# Minibinder substitutions against a bacterial phosphotyrosine protein phosphatase I domain-containing protein

Target sequence: MNSLFICSRNQWRSPTAERVFAVGYGISTRSAGTSKHAKHRISAKDIAWADMIFVMEQKHKQNIKEKFPNQLQHKKVMVLDIPDDYHYMDEELIEILTEAMQPYLP

Starting minibinder: QNTAGETREEQIARLRRVVLFDAEKAAEFQREVEATGGRDPQANFKLAFMRRRLRRNLERLEEALQ

Co-folded model of the target and the binder:
């Protein structure tokens, strides 16, 4: 399963998810950001690669659907509802990400 | 403990924001459950999950305030 994690700047939330779920869960992960200032800006190639797309907030879902309407036409975009209040690999962030991902992990 | 360099005051402020976020999402999901008459399993799951997360973050906030 190719899983793409998206937040705004691709600095804290989505890179944490990318790292955590690449190890010990048997899935392939990438992360990207919606902001033009993101470390890695989301691309059509990322969307094509993904089997499932996980955004941290509803605003990220709205943003990518506006930018990539054709590429997302048949892709599932799940909203995890993770607030922008954590740094990279914070234990609390890992916990809430892991709990939110439970329905989708093997 | 706080290996991220976060002060106690910064931790309290952050936890207050997180608790508010969880509470607002729980209220949103409660309205979805009511709108579907409790018949949408996905809405029911989202509400239960967010209430559990809210409770846990409230506990963390209480500990930080001690």
């Amino acid at each position: 399963m190719n899983s793409l994690f998206i937040c705004s700047r691709n600095q804290w939330r989505s890179p944490t998810a990318e790292r955590v779920f690449a190890v010990g869960y048997g899935i392939s992960t990438r992360s990207a950001g919606t902001s033009k200032h993101a470390k890695h800006r989301i691309s059509a190639k990322d969307i094509a690669w993904a089997d499932m797309i996980f955004v941290m907030e509803q605003k990220h879902k709205q943003n990518i659907k506006e930018k990539f309407p054709n590429q997302l036409q048949h892709k599932k975009v799940m909203v995890l509802d993770i607030p922008d209040d954590y740094h990279y690999m914070d234990e609390e962030l890992i916990e809430i990400l892991t709990e939110a991902m439970q329905p989708y992990l093997p | 403990q706080n290996t991220a360099g976060e002060t106690r005051e910064e931790q309290i402020a952050r936890l207050r924001r997180v608790v508010l976020f969880d509470a607002e999402k729980a209220a949103e999901f409660q309205r979805e459950v009511e709108a579907t008459g409790g018949r949408d399993p996905q809405a029911n799951f989202k509400l239960a999950f967010m209430r559990r997360r809210l409770r846990r973050n409230l506990e963390r906030l209480e500990e930080a305030l001690q």

All structures and binding outcomes here are computed predictions, not experimental measurements.

## R to E at position 56

When R to E at position 56 is introduced into the starting design, predicted binding is greatly weakened. On binder helix 2, R56 packs against target E95 and forms salt bridges with E95 and E99. The mutant cannot be placed reliably, probably because those carboxylates repel a glutamate.

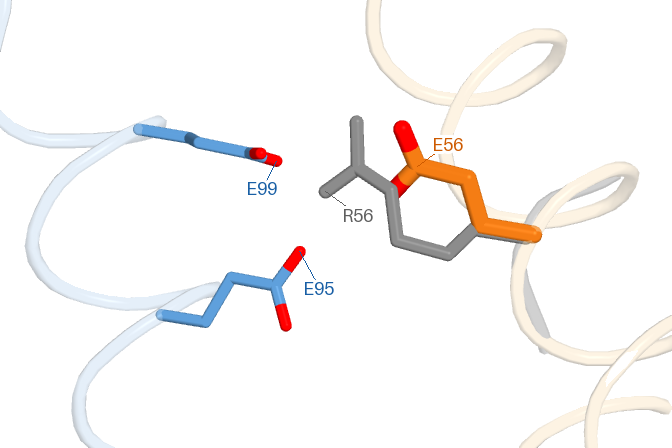
R to E at position 56, overlaid on the earlier pose, with the old side chain gray, the new orange, and target E95 and E99 blue. These views use one predicted model apiece and draw its polar contacts as dashes; the description keeps to bonds found in a majority of the models.

## R to K at position 56

Due to R to K at position 56, the modelled interaction is severely undermined. Lysine keeps the salt bridges to target E95 and E99 but loses the packing against E95. Charge alone appears insufficient; arginine's broad guanidinium may fit these glutamates better.

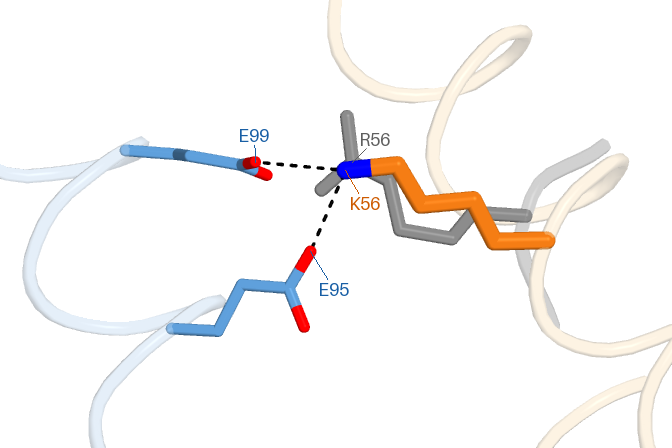
R to K at position 56, with target E95 and E99.

## R to N at position 53

R to N at position 53 seems to diminish predicted affinity sharply. R53, on binder helix 2, hydrogen-bonds to the backbone of target D81 and rests against I96. Asparagine is probably too short to do the same. The binder adopts a different pose, where N53 only grazes target R19 and V23.

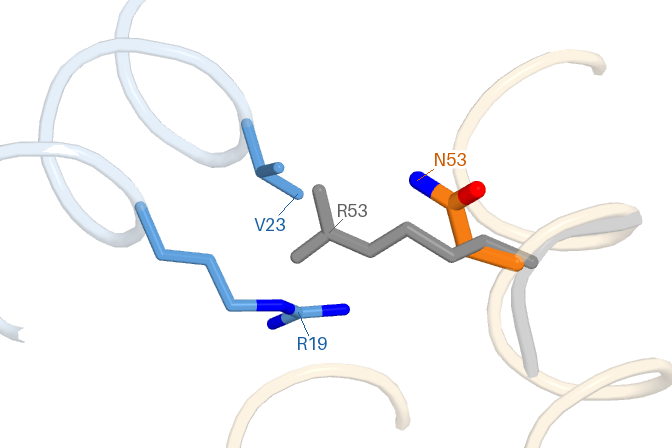
R to N at position 53, with the old binder overlaid on the new pose beside target R19 and V23.

## V to L at position 18

Next to the current lead, still the starting design, the mutant with V to L at position 18 is predicted to bind far worse. Either side chain on helix 1 lies against target D85 and Y86, and binder R60 even gains a salt bridge to target E92. The contacts do not explain the loss.

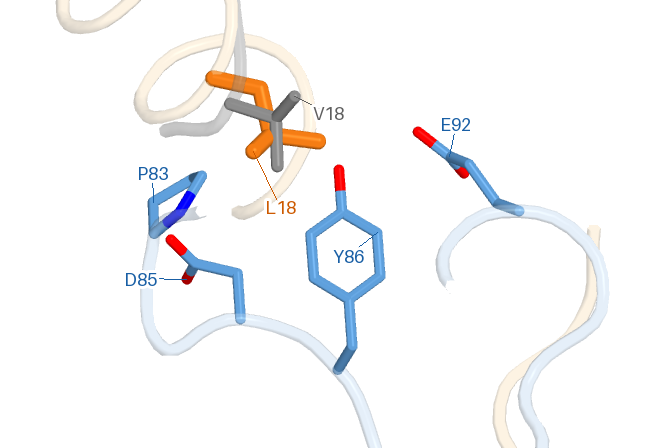
V to L at position 18, with target P83, D85, Y86 and E92.

## F to L at position 21

Our model suggests that F to L at position 21 strongly hinders recognition of the target. The ring of F21, on binder helix 1, sits against target D81 and P83. Leucine yields no dependable pose, perhaps because a smaller, branched side chain cannot cover that surface.

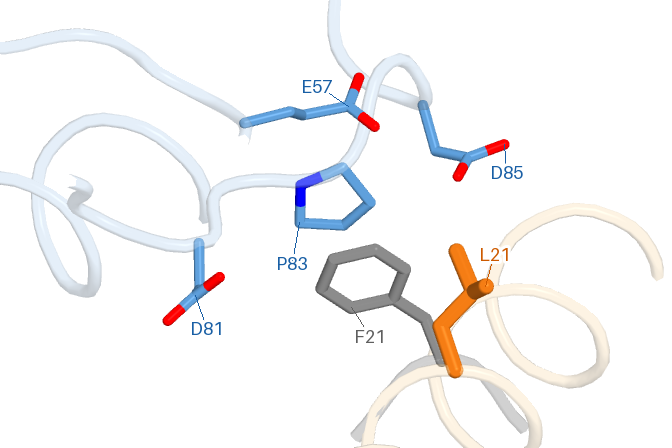
F to L at position 21, overlaid on the earlier pose near target D81 and P83.

## Q to R at position 11

Following Q to R at position 11, the complex shows improved predicted binding. Q11 on binder helix 1 has no persistent target contact, whereas arginine forms a salt bridge with target E92, as binder R60 now does too. Extra positive charge plausibly suits this acidic patch. This mutant becomes the current lead.

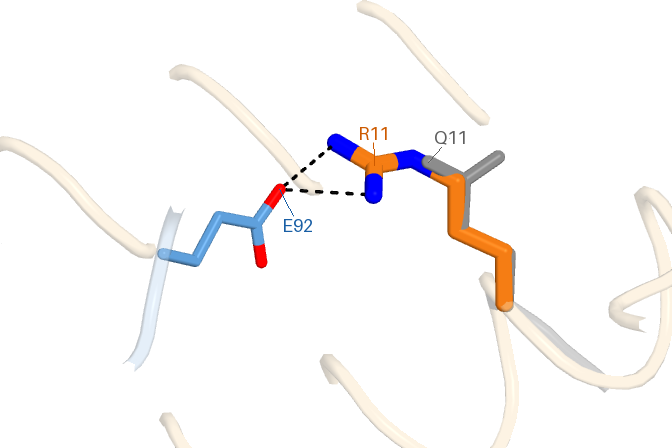
Q to R at position 11, with target E92.

## R to F at position 53

When R to F at position 53 enters the current lead, computed binding is much weaker, with no reliable pose. A ring might still lean on target I96, but it cannot donate arginine's hydrogen bond to the D81 backbone. Together with the asparagine result, this suggests a need for both reach and a donor.

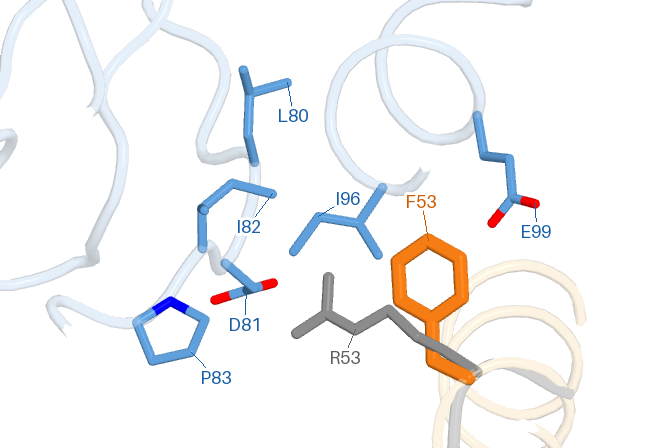
R to F at position 53, overlaid on the earlier pose near target D81 and I96.

## F to K at position 21

With F to K at position 21, the predicted interaction is badly undermined. The ring that covers target D81 and P83 is gone, and the binder's placement becomes uncertain. Despite the nearby acids, a positive charge apparently cannot replace aromatic packing.

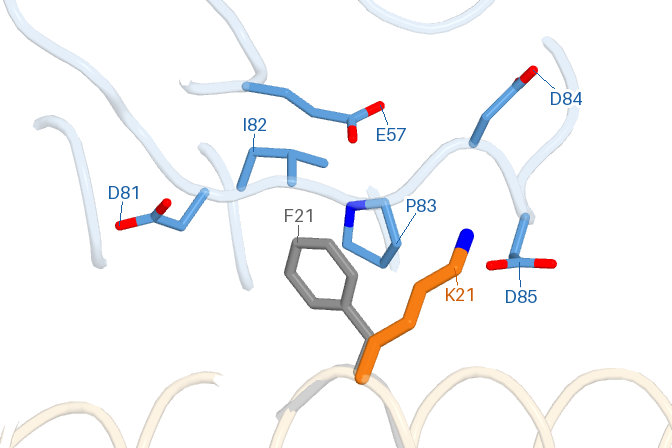
F to K at position 21, overlaid on the earlier pose near target D81, P83 and D85.

## R to H at position 60

R to H at position 60 seems to diminish modelled affinity. On binder helix 2, histidine still touches target E92 but loses arginine's salt bridges to E92 and E95, presumably because it is shorter and mostly neutral. Binder R56 gains packing against target E95, which does not make up the difference.

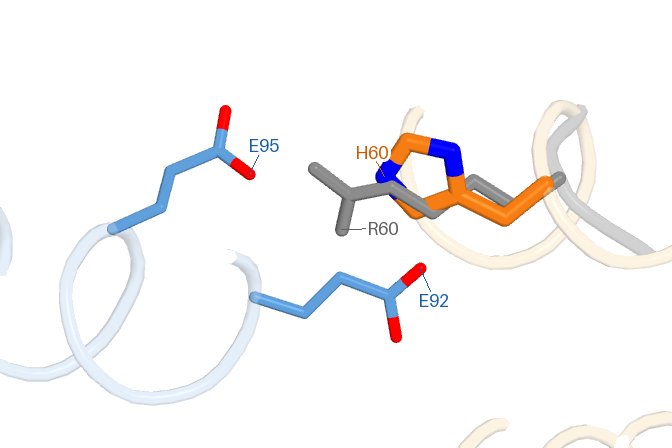
R to H at position 60, with target E92 and E95.

## F to R at position 21

Next to the current lead, the mutant with F to R at position 21 is expected to bind far worse. Like leucine and lysine, arginine leaves the pose unresolved. The likely common cause is loss of the phenyl ring against target D81 and P83.

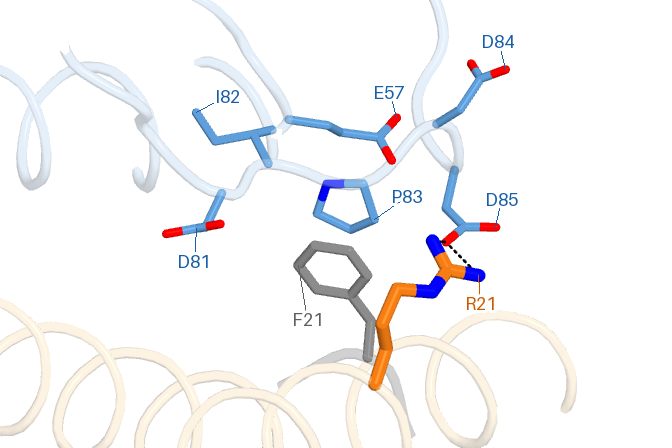
F to R at position 21, with target E57, D81, P83 and D85.

## L to F at position 15

Our model suggests that L to F at position 15 greatly hinders recognition. L15, on binder helix 1, only brushes target E92, while phenylalanine presses against it. A bulky nonpolar ring may crowd or desolvate this carboxylate, the partner of binder R11 and R14.

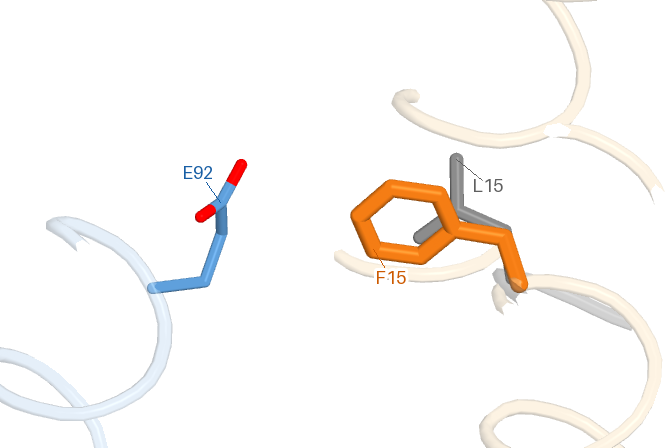
L to F at position 15, with target E92.

## R to F at position 14

Following R to F at position 14, the complex shows severely impaired predicted binding. R14, on binder helix 1, lies against target D85 and pairs with E92. Phenylalanine cannot form that salt bridge, which may be why no convincing pose emerges.

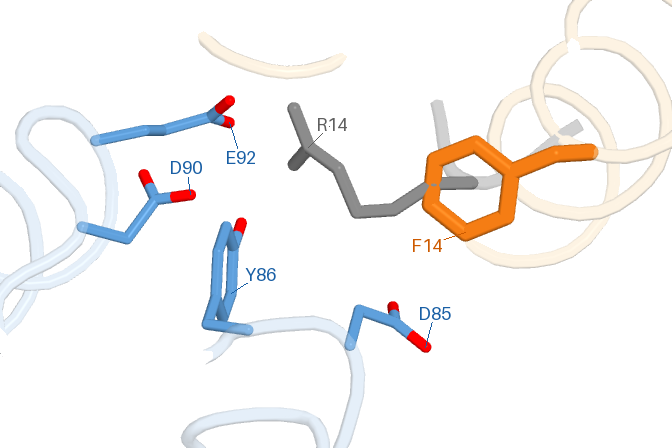
R to F at position 14, with target D85, Y86, D90 and E92.

## F to Y at position 29

When F to Y at position 29 is introduced into the current lead, predicted binding improves. F29, on binder helix 1, scarcely reaches target D81; tyrosine packs against it and adds a hydrogen bond. Binder K46 also gains a salt bridge to D81 and a hydrogen bond to the target's V79 backbone, while binder F49 meets target I96. The hydroxyl may help seat this whole region, and the substitution is carried forward.

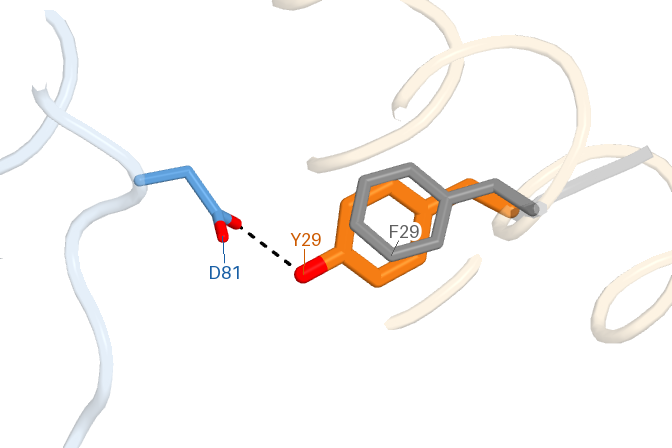
F to Y at position 29, with target D81.

## F to L at position 49

Due to F to L at position 49, the modelled interaction is reinforced. On binder helix 2, leucine keeps the packing against target E99 and A100 but gives up I96. A smaller side chain may fit more comfortably, though the contacts alone do not account for the gain. This mutant becomes the current lead.

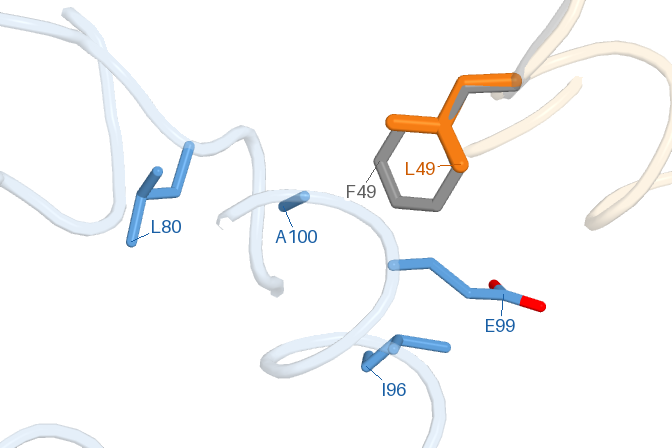
F to L at position 49, with target L80, I96, E99 and A100.

## E to A at position 63

E to A at position 63 seems to leave predicted affinity about the same. Neither side chain on binder helix 2 engages the target consistently, so there is probably little to gain or lose. The current lead keeps E63.

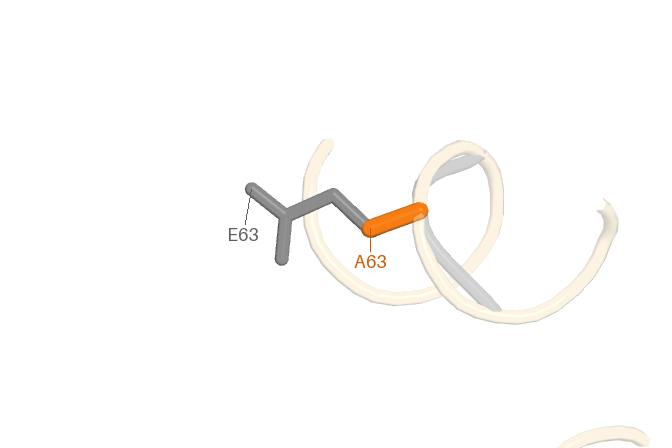
E to A at position 63, with no target residue near enough to draw.

## Q to Y at position 42

Next to the current lead, the mutant with Q to Y at position 42 is predicted to bind about equally well. Q42, on binder helix 2, skims target M78 and Y104, whereas tyrosine settles against M78. Binder T3 and R17 also gain packing against target D90 and D85, respectively. The added contacts bring no evident benefit, and Q42 stays.

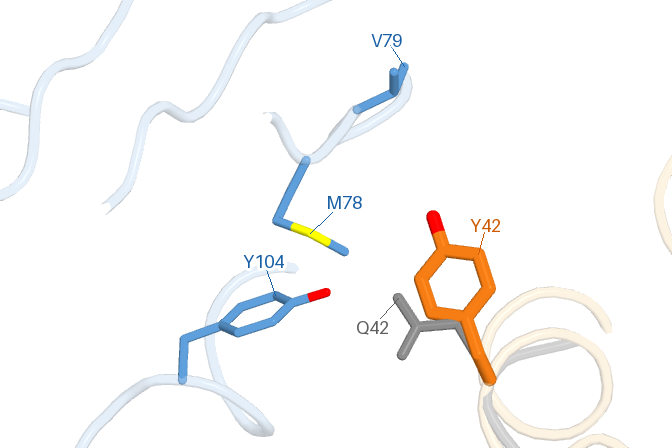
Q to Y at position 42, with target M78, V79 and Y104.

## The final design and what the target favors

The best design combines Q to R at position 11, F to Y at position 29 and F to L at position 49. It has a confidently modelled interface and is predicted to bind far better than the start.

Final sequence: QNTAGETREERIARLRRVVLFDAEKAAEYQREVEATGGRDPQANFKLALMRRRLRRNLERLEEALQ

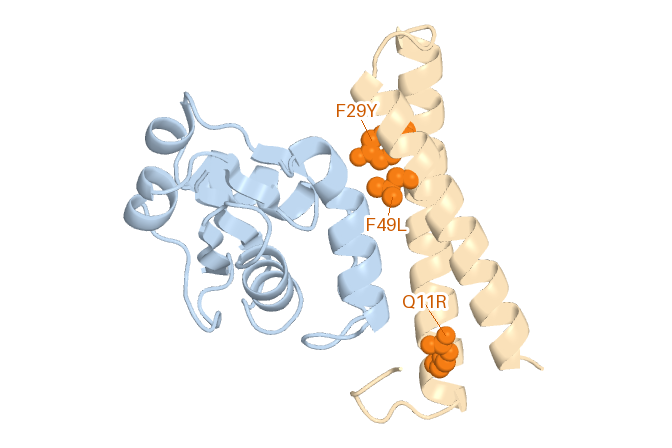
The final complex, with the target pale blue, the binder pale orange and the substituted side chains as orange spheres.

The predictions favor arginines at binder positions 11, 14, 56 and 60, facing target E92, E95 and E99; at 56, even lysine falls well short. Around target D81, they favor phenylalanine at 21 for packing, tyrosine at 29 for a hydrogen bond, and arginine at 53 to reach the backbone. Modest nonpolar side chains do better elsewhere: valine at 18 against target D85 and Y86, and leucine at 49 against target E99 and A100.

Binder R17, K25, F45, K46 and M50 also contribute contacts, but their preferences are untested. The predictions argue against replacing the key arginines or F21, placing an acid at 56, or adding bulk at 15 and 18.